Nanobody design against a Pandoraea cupin

An aspartate stands out in this site on a cupin from Pandoraea: a negative charge on a strand, with a greasy phenylalanine and methionine nearby. The binder is a nanobody (VHH). Everything said here about binding, structures and outcomes alike, comes from computational prediction rather than measurement.

Target: MTASSTPSLITFAPAQAGEAIFDHPAEARRVSGNPQRVTRPFYTDALGEFDCGEWTCEPGAWCIAFGPHRQEYFSIIEGRIRISDLEGNASEFGPGDACVIPAGFEGVFEVVEPVRKHFVMFERKAT

Starting nanobody: QVQLQESGGGLVQAGGSLRLSCAASGTISRIGVMGWYRQAPGKEREFVATITWNGFTYYADSVKGRFTISRDNAKNTVYLQMNSLKPEDTAVYYCAVRLFGVFDSWYWGQGTQVTVSS

Here is the predicted structure of the unmutated complex.
């Protein structure tokens, strides 16, 4: 057995980030542009239910659809985004604002100004 | 897309040791969790051990103290050192990988047989 130890805090210091992940929204989901997204992971729990890190994105928009067990908290550090639901209701978020995208949410995620956010994605592992 | 190649299975005497390896290739920049599951004949696939890209580990109670998981991020390879093997450890062992930020996309290897004789 590996000896149990109390885990250290994970700070969002650059030295603690994992390798940057570069991607783009899937073509079928794009609404405007083809923005590059950069994810800097800071922590993943051992069961794979809890991911957090820092994320940046160029201006652009794409459809999102969260499954029944996936939720996201984020706070905006820089830039501006707009999230709209399928009924056309929209909310904007800028520096200092926070949001939860709840399970089952569908809509459009738009980056209005180049954005940097801290995020936590949680998804209960089905058993 | 991630492809997984397991190796290291085989037949071993009870009390012996084996080391499993699993190398990931393909689109691997997002690998957050690597691990091992196993399935014995007539039973459901069960969790064995996982390790995250930053080194956190989790073990099933049945293997704690006997099995050690480790990971080489540069090679995107996960290892399972299996010591003090028992006949009840006999199973097909599957490598499993989950991508960071993509919770429903576990990738699975083909499996490698481990047989522990008494």
């Amino acid at each position: 057995m590996t000896a149990s130890s109390t885990p250290s805090l994970i700070t969002f210091a650059p030295a603690q980030a994992g390798e940057a992940i570069f991607d783009h929204p899937a073509e079928a989901r794009r609404v405007s542009g083809n923005p590059q997204r950069v994810t800097r992971p800071f922590y993943t729990d051992a069961l794979g239910e809890f991911d957090c890190g820092e994320w940046t994105c160029e201006p652009g928009a794409w459809c999102i659809a969260f499954g029944p067990h996936r939720q996201e908290y984020f706070s905006i550090i820089e830039g501006r985004i707009r999230i709209s639901d399928l009924e056309g209701n929209a909310s904007e978020f800028g520096p200092g604002d926070a949001c939860v995208i709840p399970a089952g949410f569908e809509g459009v995620f738009e980056v209005v100004e180049p954005v940097r956010k801290h995020f936590v994605m949680f998804e209960r592992k089905a058993t | 897309q991630v492809q997984l190649q397991e190796s290291g299975g085989g037949l071993v005497q009870a009390g012996g040791s084996l080391r499993l390896s699993c190398a990931a290739s393909g689109t691997i920049s997002r690998i957050g969790v690597m691990g091992w599951y196993r399935q014995a004949p007539g039973k459901e696939r069960e969790f064995v051990a996982t390790i995250t890209w930053n080194g956190f580990t989790y073990y099933a109670d049945s293997v704690k103290g006997r099995f050690t998981i480790s990971r080489d991020n540069a090679k995107n390879t996960v290892y399972l050192q299996m010591n003090s093997l028992k006949p009840e450890d006999t199973a097909v062992y599957y490598c499993a990988v989950r991508l960071f930020g993509v919770f429903d996309s576990w990738y699975w290897g083909q499996g490698t047989q481990v047989t522990v004789s008494s």

Numbering runs sequentially along each chain, without an antibody scheme. The aspartate is the target's Asp51. The starting nanobody's CDR3 surrounds it, while CDR2 lies along target residues 41 to 47 and CDR1 reaches target Ile21. Each step mutates the parent sequence, the best nanobody so far, and is compared with it.

The first step, F103H in CDR3, reduces predicted binding. The phenylalanine rests against the target's Asp51, Met121 and Glu123, and with histidine the model finds no reliable placement. A smaller, more polar ring probably suits the methionine less well.

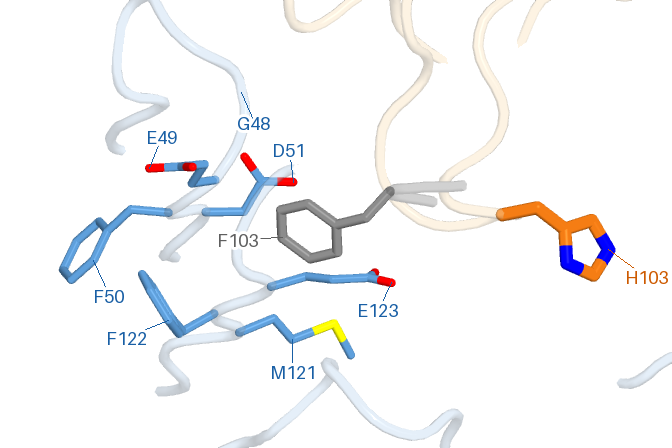
F103H laid onto the earlier pose near target Asp51, Met121 and Glu123, with the old side chain gray, the new one orange and target residues blue. Dashes in these pictures mark polar contacts in a single prediction; the text counts only contacts that most of the models share.

Next come G32K, Y59W, R98N and F103L together, and the variant ranks lower. They remove binder Arg98's salt bridge to target Asp51 and the ring at 103, and enlarge two residues that had no steady contact. The pose is uncertain, and no single mutation can be blamed.

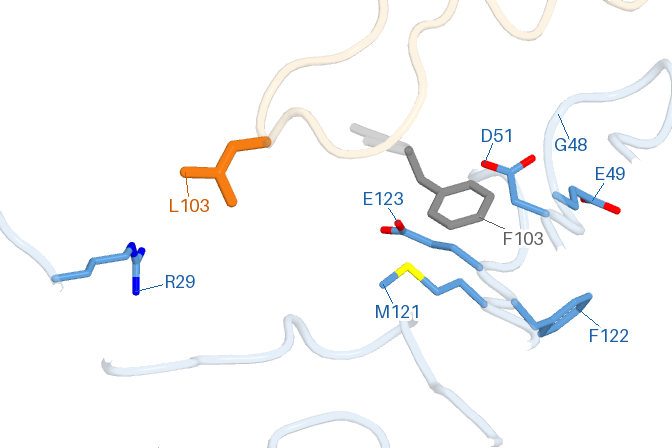
F103L laid onto the earlier pose near target Asp51, Met121 and Glu123.

Y58I in CDR2 improves predicted binding and is carried forward. Tyrosine touches the target's Ala46 and Leu47, whereas isoleucine keeps only Ala46, and binder Trp53 gains contact with target Tyr43. A smaller side chain may let CDR2 settle better.

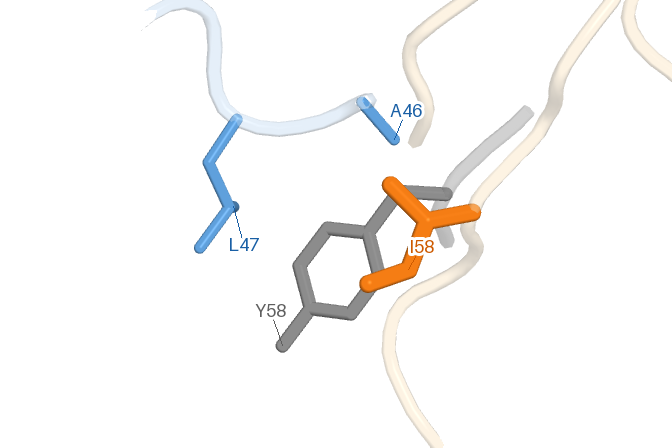
Y58I beside target Ala46 and Leu47.

V102S in CDR3 is predicted to diminish binding. Valine only grazes target Glu123, and serine only grazes Asp51. Elsewhere, binder Phe56 loses target Ile10 while binder Phe103 gains packing. These contacts offer no clear explanation.

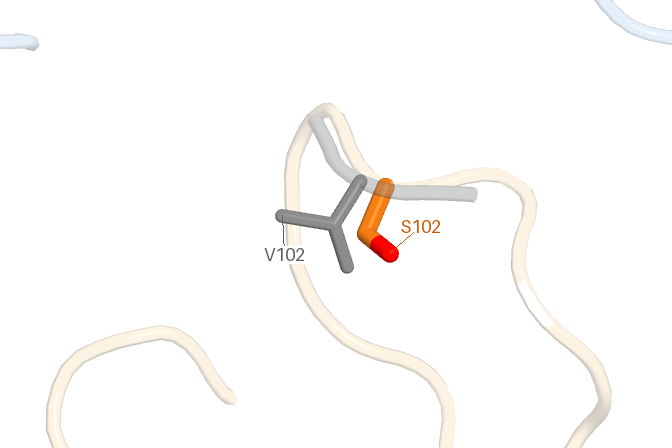
V102S, with no target residue close enough to be drawn.

With S29D, T57E, F100Q and V102D, the nanobody is far less likely to bind, by the model, and its pose is unresolved. Three marginal positions become acidic beside an already acidic site. Binder Phe100 also gives up its seat among the target's Ile21, Thr39, Pro41, Asp51, Cys52 and Phe119. Either could be responsible.

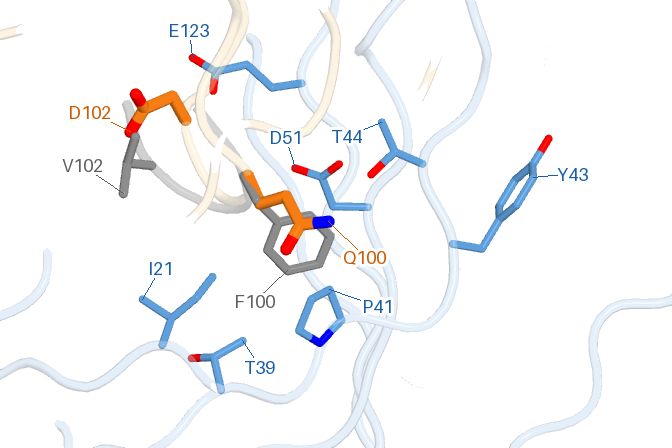
F100Q and V102D laid onto the earlier pose near target Ile21, Pro41, Asp51 and Glu123.

F100W alone ranks far lower, again without a dependable pose. Tryptophan keeps the aromatic character but adds bulk, which suggests that this largely nonpolar pocket has little room beyond a phenyl ring.

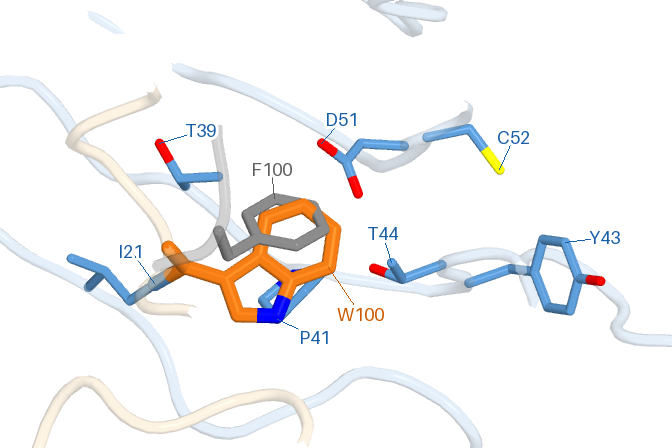
F100W among target Ile21, Thr39, Pro41 and Asp51.

G101N in CDR3 leaves predicted binding essentially unchanged, so the parent sequence stays. Asparagine retains glycine's backbone hydrogen bond to target Asp51, adds bonds to Arg70 and touches Phe119, while binder Trp106 loses target Lys125. There is room here, but the new bonds may only repay the cost of shedding water.

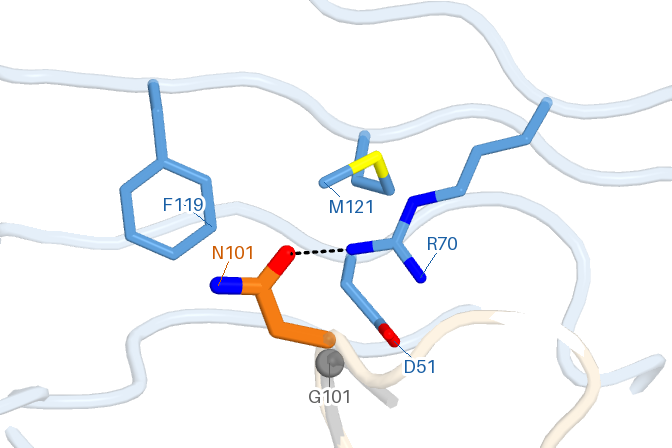
G101N near target Asp51, Arg70 and Phe119.

W53F in CDR2 greatly improves predicted binding and enters the parent sequence. Phenylalanine gives up tryptophan's contact with target Ala17 and its hydrogen bond to Thr44, but lies against Gly18 and the whole run from Pro41 to Thr44. Binder Asn54 now bonds to the backbone of target Phe42, and binder Phe56 reaches target Pro7. The smaller ring seems to let the loop fit the strand more closely.

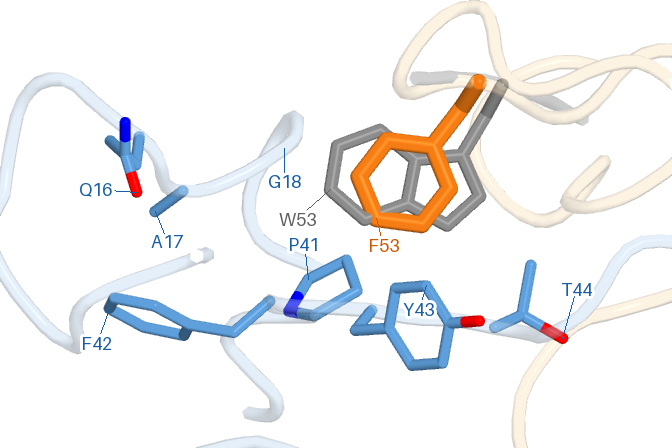
W53F against target Gly18 and Pro41 through Thr44.

V33L in CDR1 is inferior by the score. Valine brushes the target's Thr44, Asp45, Ala46 and Gly48. Leucine makes firmer contact with Ala46, but binder Phe103 loses target Gly67, so the longer side chain may nudge CDR3.

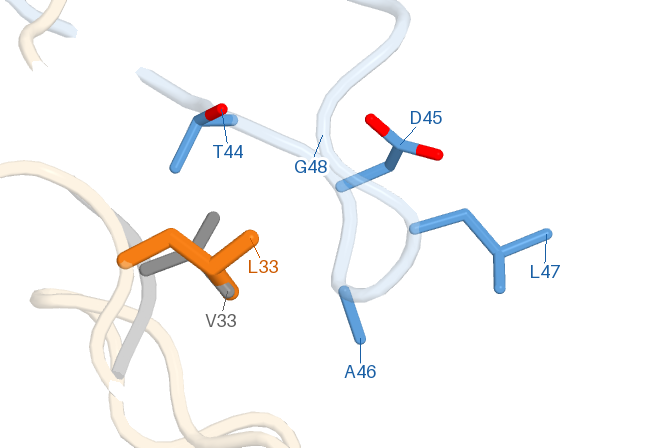
V33L beside target Thr44 through Gly48.

Predicted binding is reduced by S29D in CDR1. Serine sits against target Glu19, whereas aspartate loses that contact and only skims Ile21. Repulsion between the carboxylates is a plausible cause.

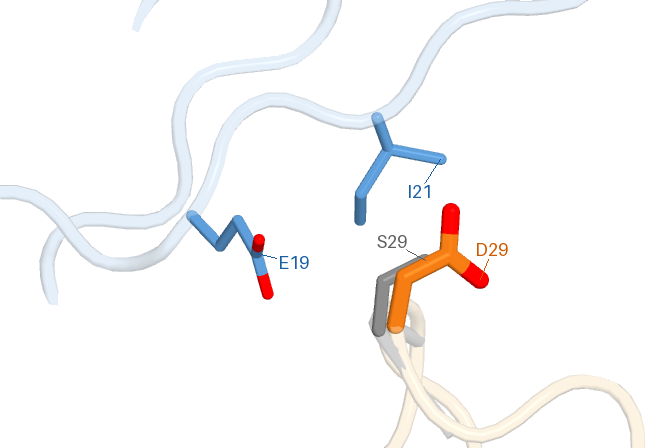
S29D near target Glu19 and Ile21.

G32Q in CDR1 ranks much lower. Glycine lies just within reach of target Thr44, and the glutamine variant has no trustworthy pose. A long side chain probably cannot fit, which may also apply to the earlier lysine.

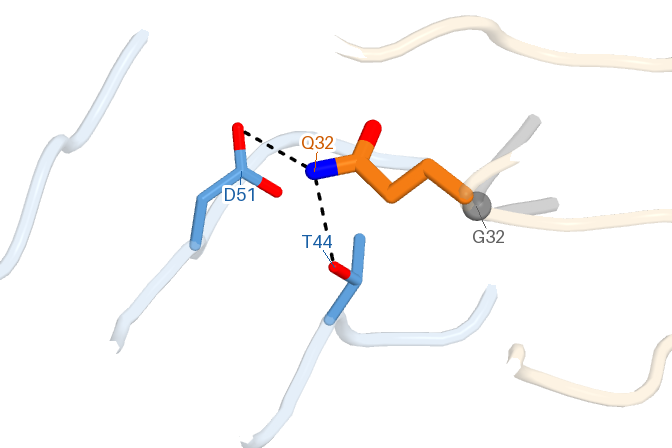
G32Q near target Thr44 and Asp51.

Combining V33L, T52S, I58E and G101L is predicted to boost binding, and all four are kept. On the binder, Ser52 trades threonine's contact with target Ala46 for a hydrogen bond to the Thr44 backbone, which Asn54 now also binds. Glu58 spans target Ala46 and Leu47. Leu101 keeps the backbone bond to Asp51 and covers the target's Phe119 and Met121, a natural match for a nonpolar side chain. Binder Tyr37 and Arg98 lose some polar contacts. Credit cannot be divided, and Leu33, unfavorable alone, may be helped by its new neighbors or merely carried along.

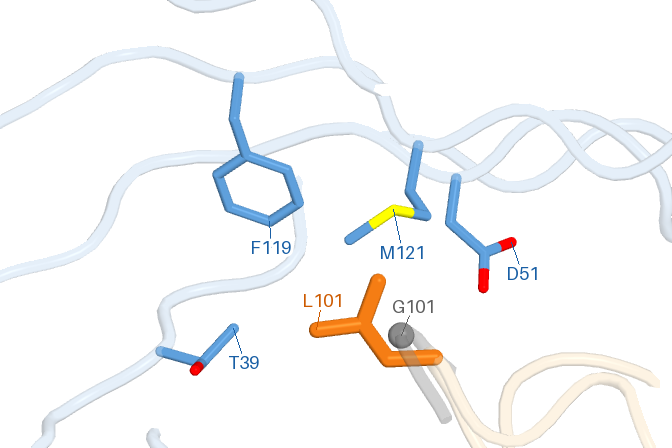
G101L near target Asp51, Phe119 and Met121.

R30S, G32A, L99E and D104R together are superior by the score and become the parent sequence. At CDR3 position 104, an aspartate near target Glu123 gives way to an arginine that forms a salt bridge with it and bonds to the Arg124 backbone. In CDR1, Ala32 meets target Thr44, and Ser30 keeps arginine's contact with Ile21. Binder Glu99, like the leucine before it, has no steady partner. The charge reversal is an attractive explanation, but it is not tested alone.

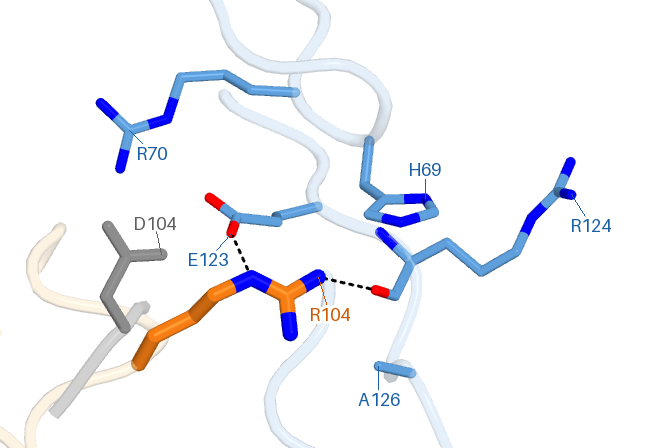
D104R near target Glu123 and Arg124.

N54Y in CDR2 sharply reduces predicted binding. Asparagine bonds to the target backbone at Phe42 and Thr44. Tyrosine keeps the Phe42 bond and reaches Ile10, but loses Thr44, as does binder Ser52, and binder Phe53 leaves target Pro41. The ring appears to disturb the loop's fit.

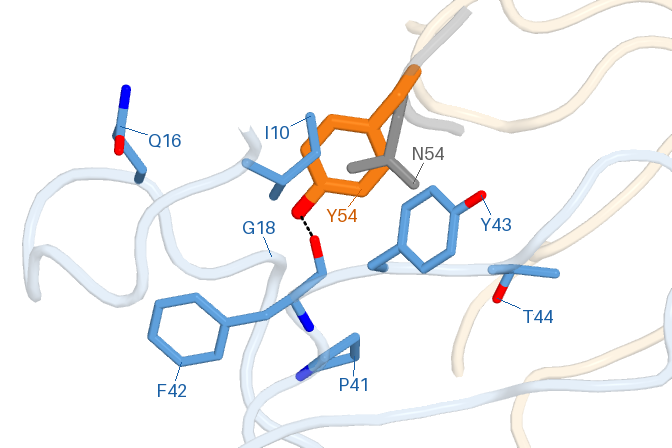
N54Y near target Ile10, Phe42, Tyr43 and Thr44.

R98N, this time alone, makes binding less likely, by the model. The CDR3 arginine pairs with target Asp51, while the shorter, neutral asparagine has no lasting contact. Losing the salt bridge is the likely cause.

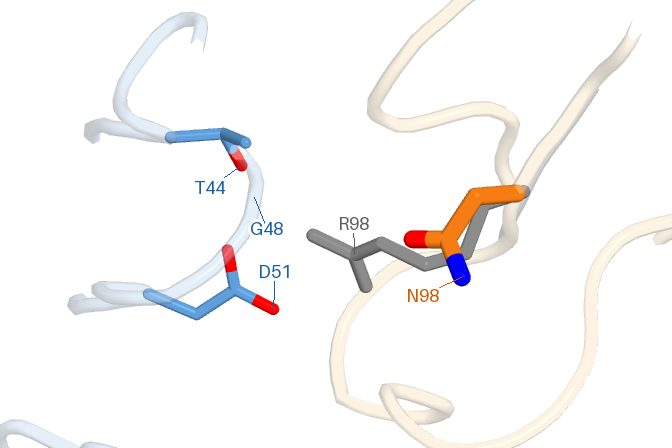
R98N near target Gly48 and Asp51.

N54F ranks far lower. Phenylalanine lies along target Pro41 to Thr44 without asparagine's hydrogen bonds, and binder Phe53 loses Pro41, Phe42 and Tyr43. New CDR3 contacts do not compensate. As with tyrosine, a ring at 54 seems to compete with its neighbor for the strand.

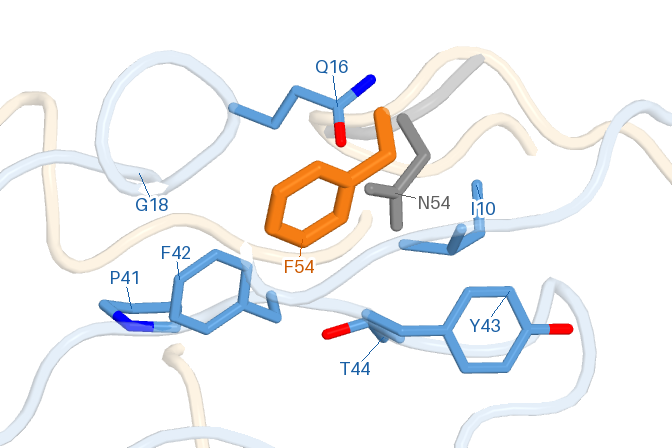
N54F beside target Pro41 through Thr44.

With S29F, I31V, V102S and R104P, predicted binding is about the same, and none is kept. Binder Phe29 loses serine's contact with target Ile21, but Val31 gains the target's Gly18, Glu19, Ile21 and Pro41, which isoleucine did not hold. Binder Ser102 only grazes target Arg70, and Pro104 loses arginine's links to Glu123 and Arg124. Gains in CDR1 may offset the losses, so the salt bridge at 104 does not look indispensable.

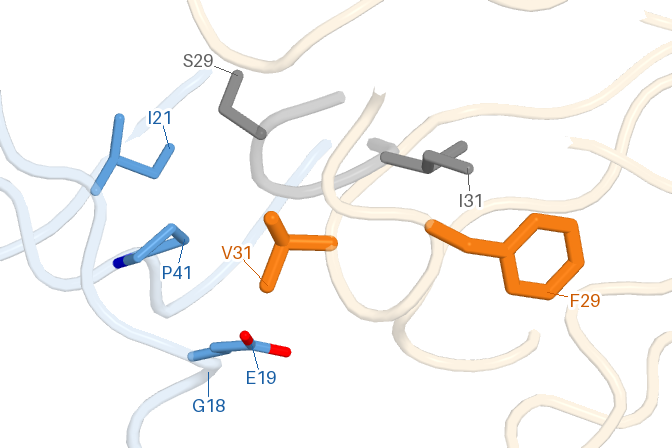
I31V and S29F near target Gly18, Glu19, Ile21 and Pro41.

The best design overall is the one completed by R30S, G32A, L99E and D104R. It ranks far higher than the start, and its interface is confidently predicted.

Final nanobody: QVQLQESGGGLVQAGGSLRLSCAASGTISSIALMGWYRQAPGKEREFVATISFNGFTEYADSVKGRFTISRDNAKNTVYLQMNSLKPEDTAVYYCAVREFLVFRSWYWGQGTQVTVSS

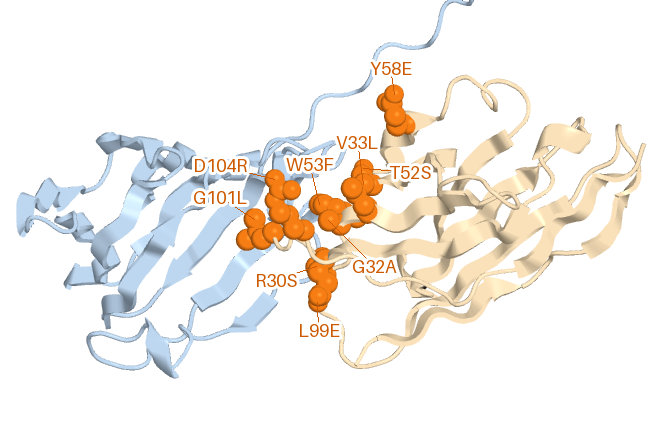
The final complex, with the target pale blue, the binder pale orange and side chains that differ from the start as orange spheres.

The predictions favor a binder that holds two neighboring regions of this target. Along the target's Pro41 to Thr44, they favor phenylalanine over tryptophan at binder position 53, and a compact hydrogen-bonding asparagine at 54. Around target Asp51, they favor arginine at 98 to pair with the charge, phenylalanine at 100 for the pocket by Ile21 and Phe119, and phenylalanine at 103 against Met121. Position 58 does not need a ring. Ser52, Leu101 and Arg104 in the binder complement the target's backbone, nonpolar patch and Glu123 respectively, though their support comes only from combined mutations.

The models argue against rings at binder position 54, tryptophan at 100, histidine at 103, anything long at 32, and an acid at 29 near target Glu19. Serine at 102 and leucine at 33 also rank lower when introduced alone. Across these steps, close fit appears to matter more than added bulk.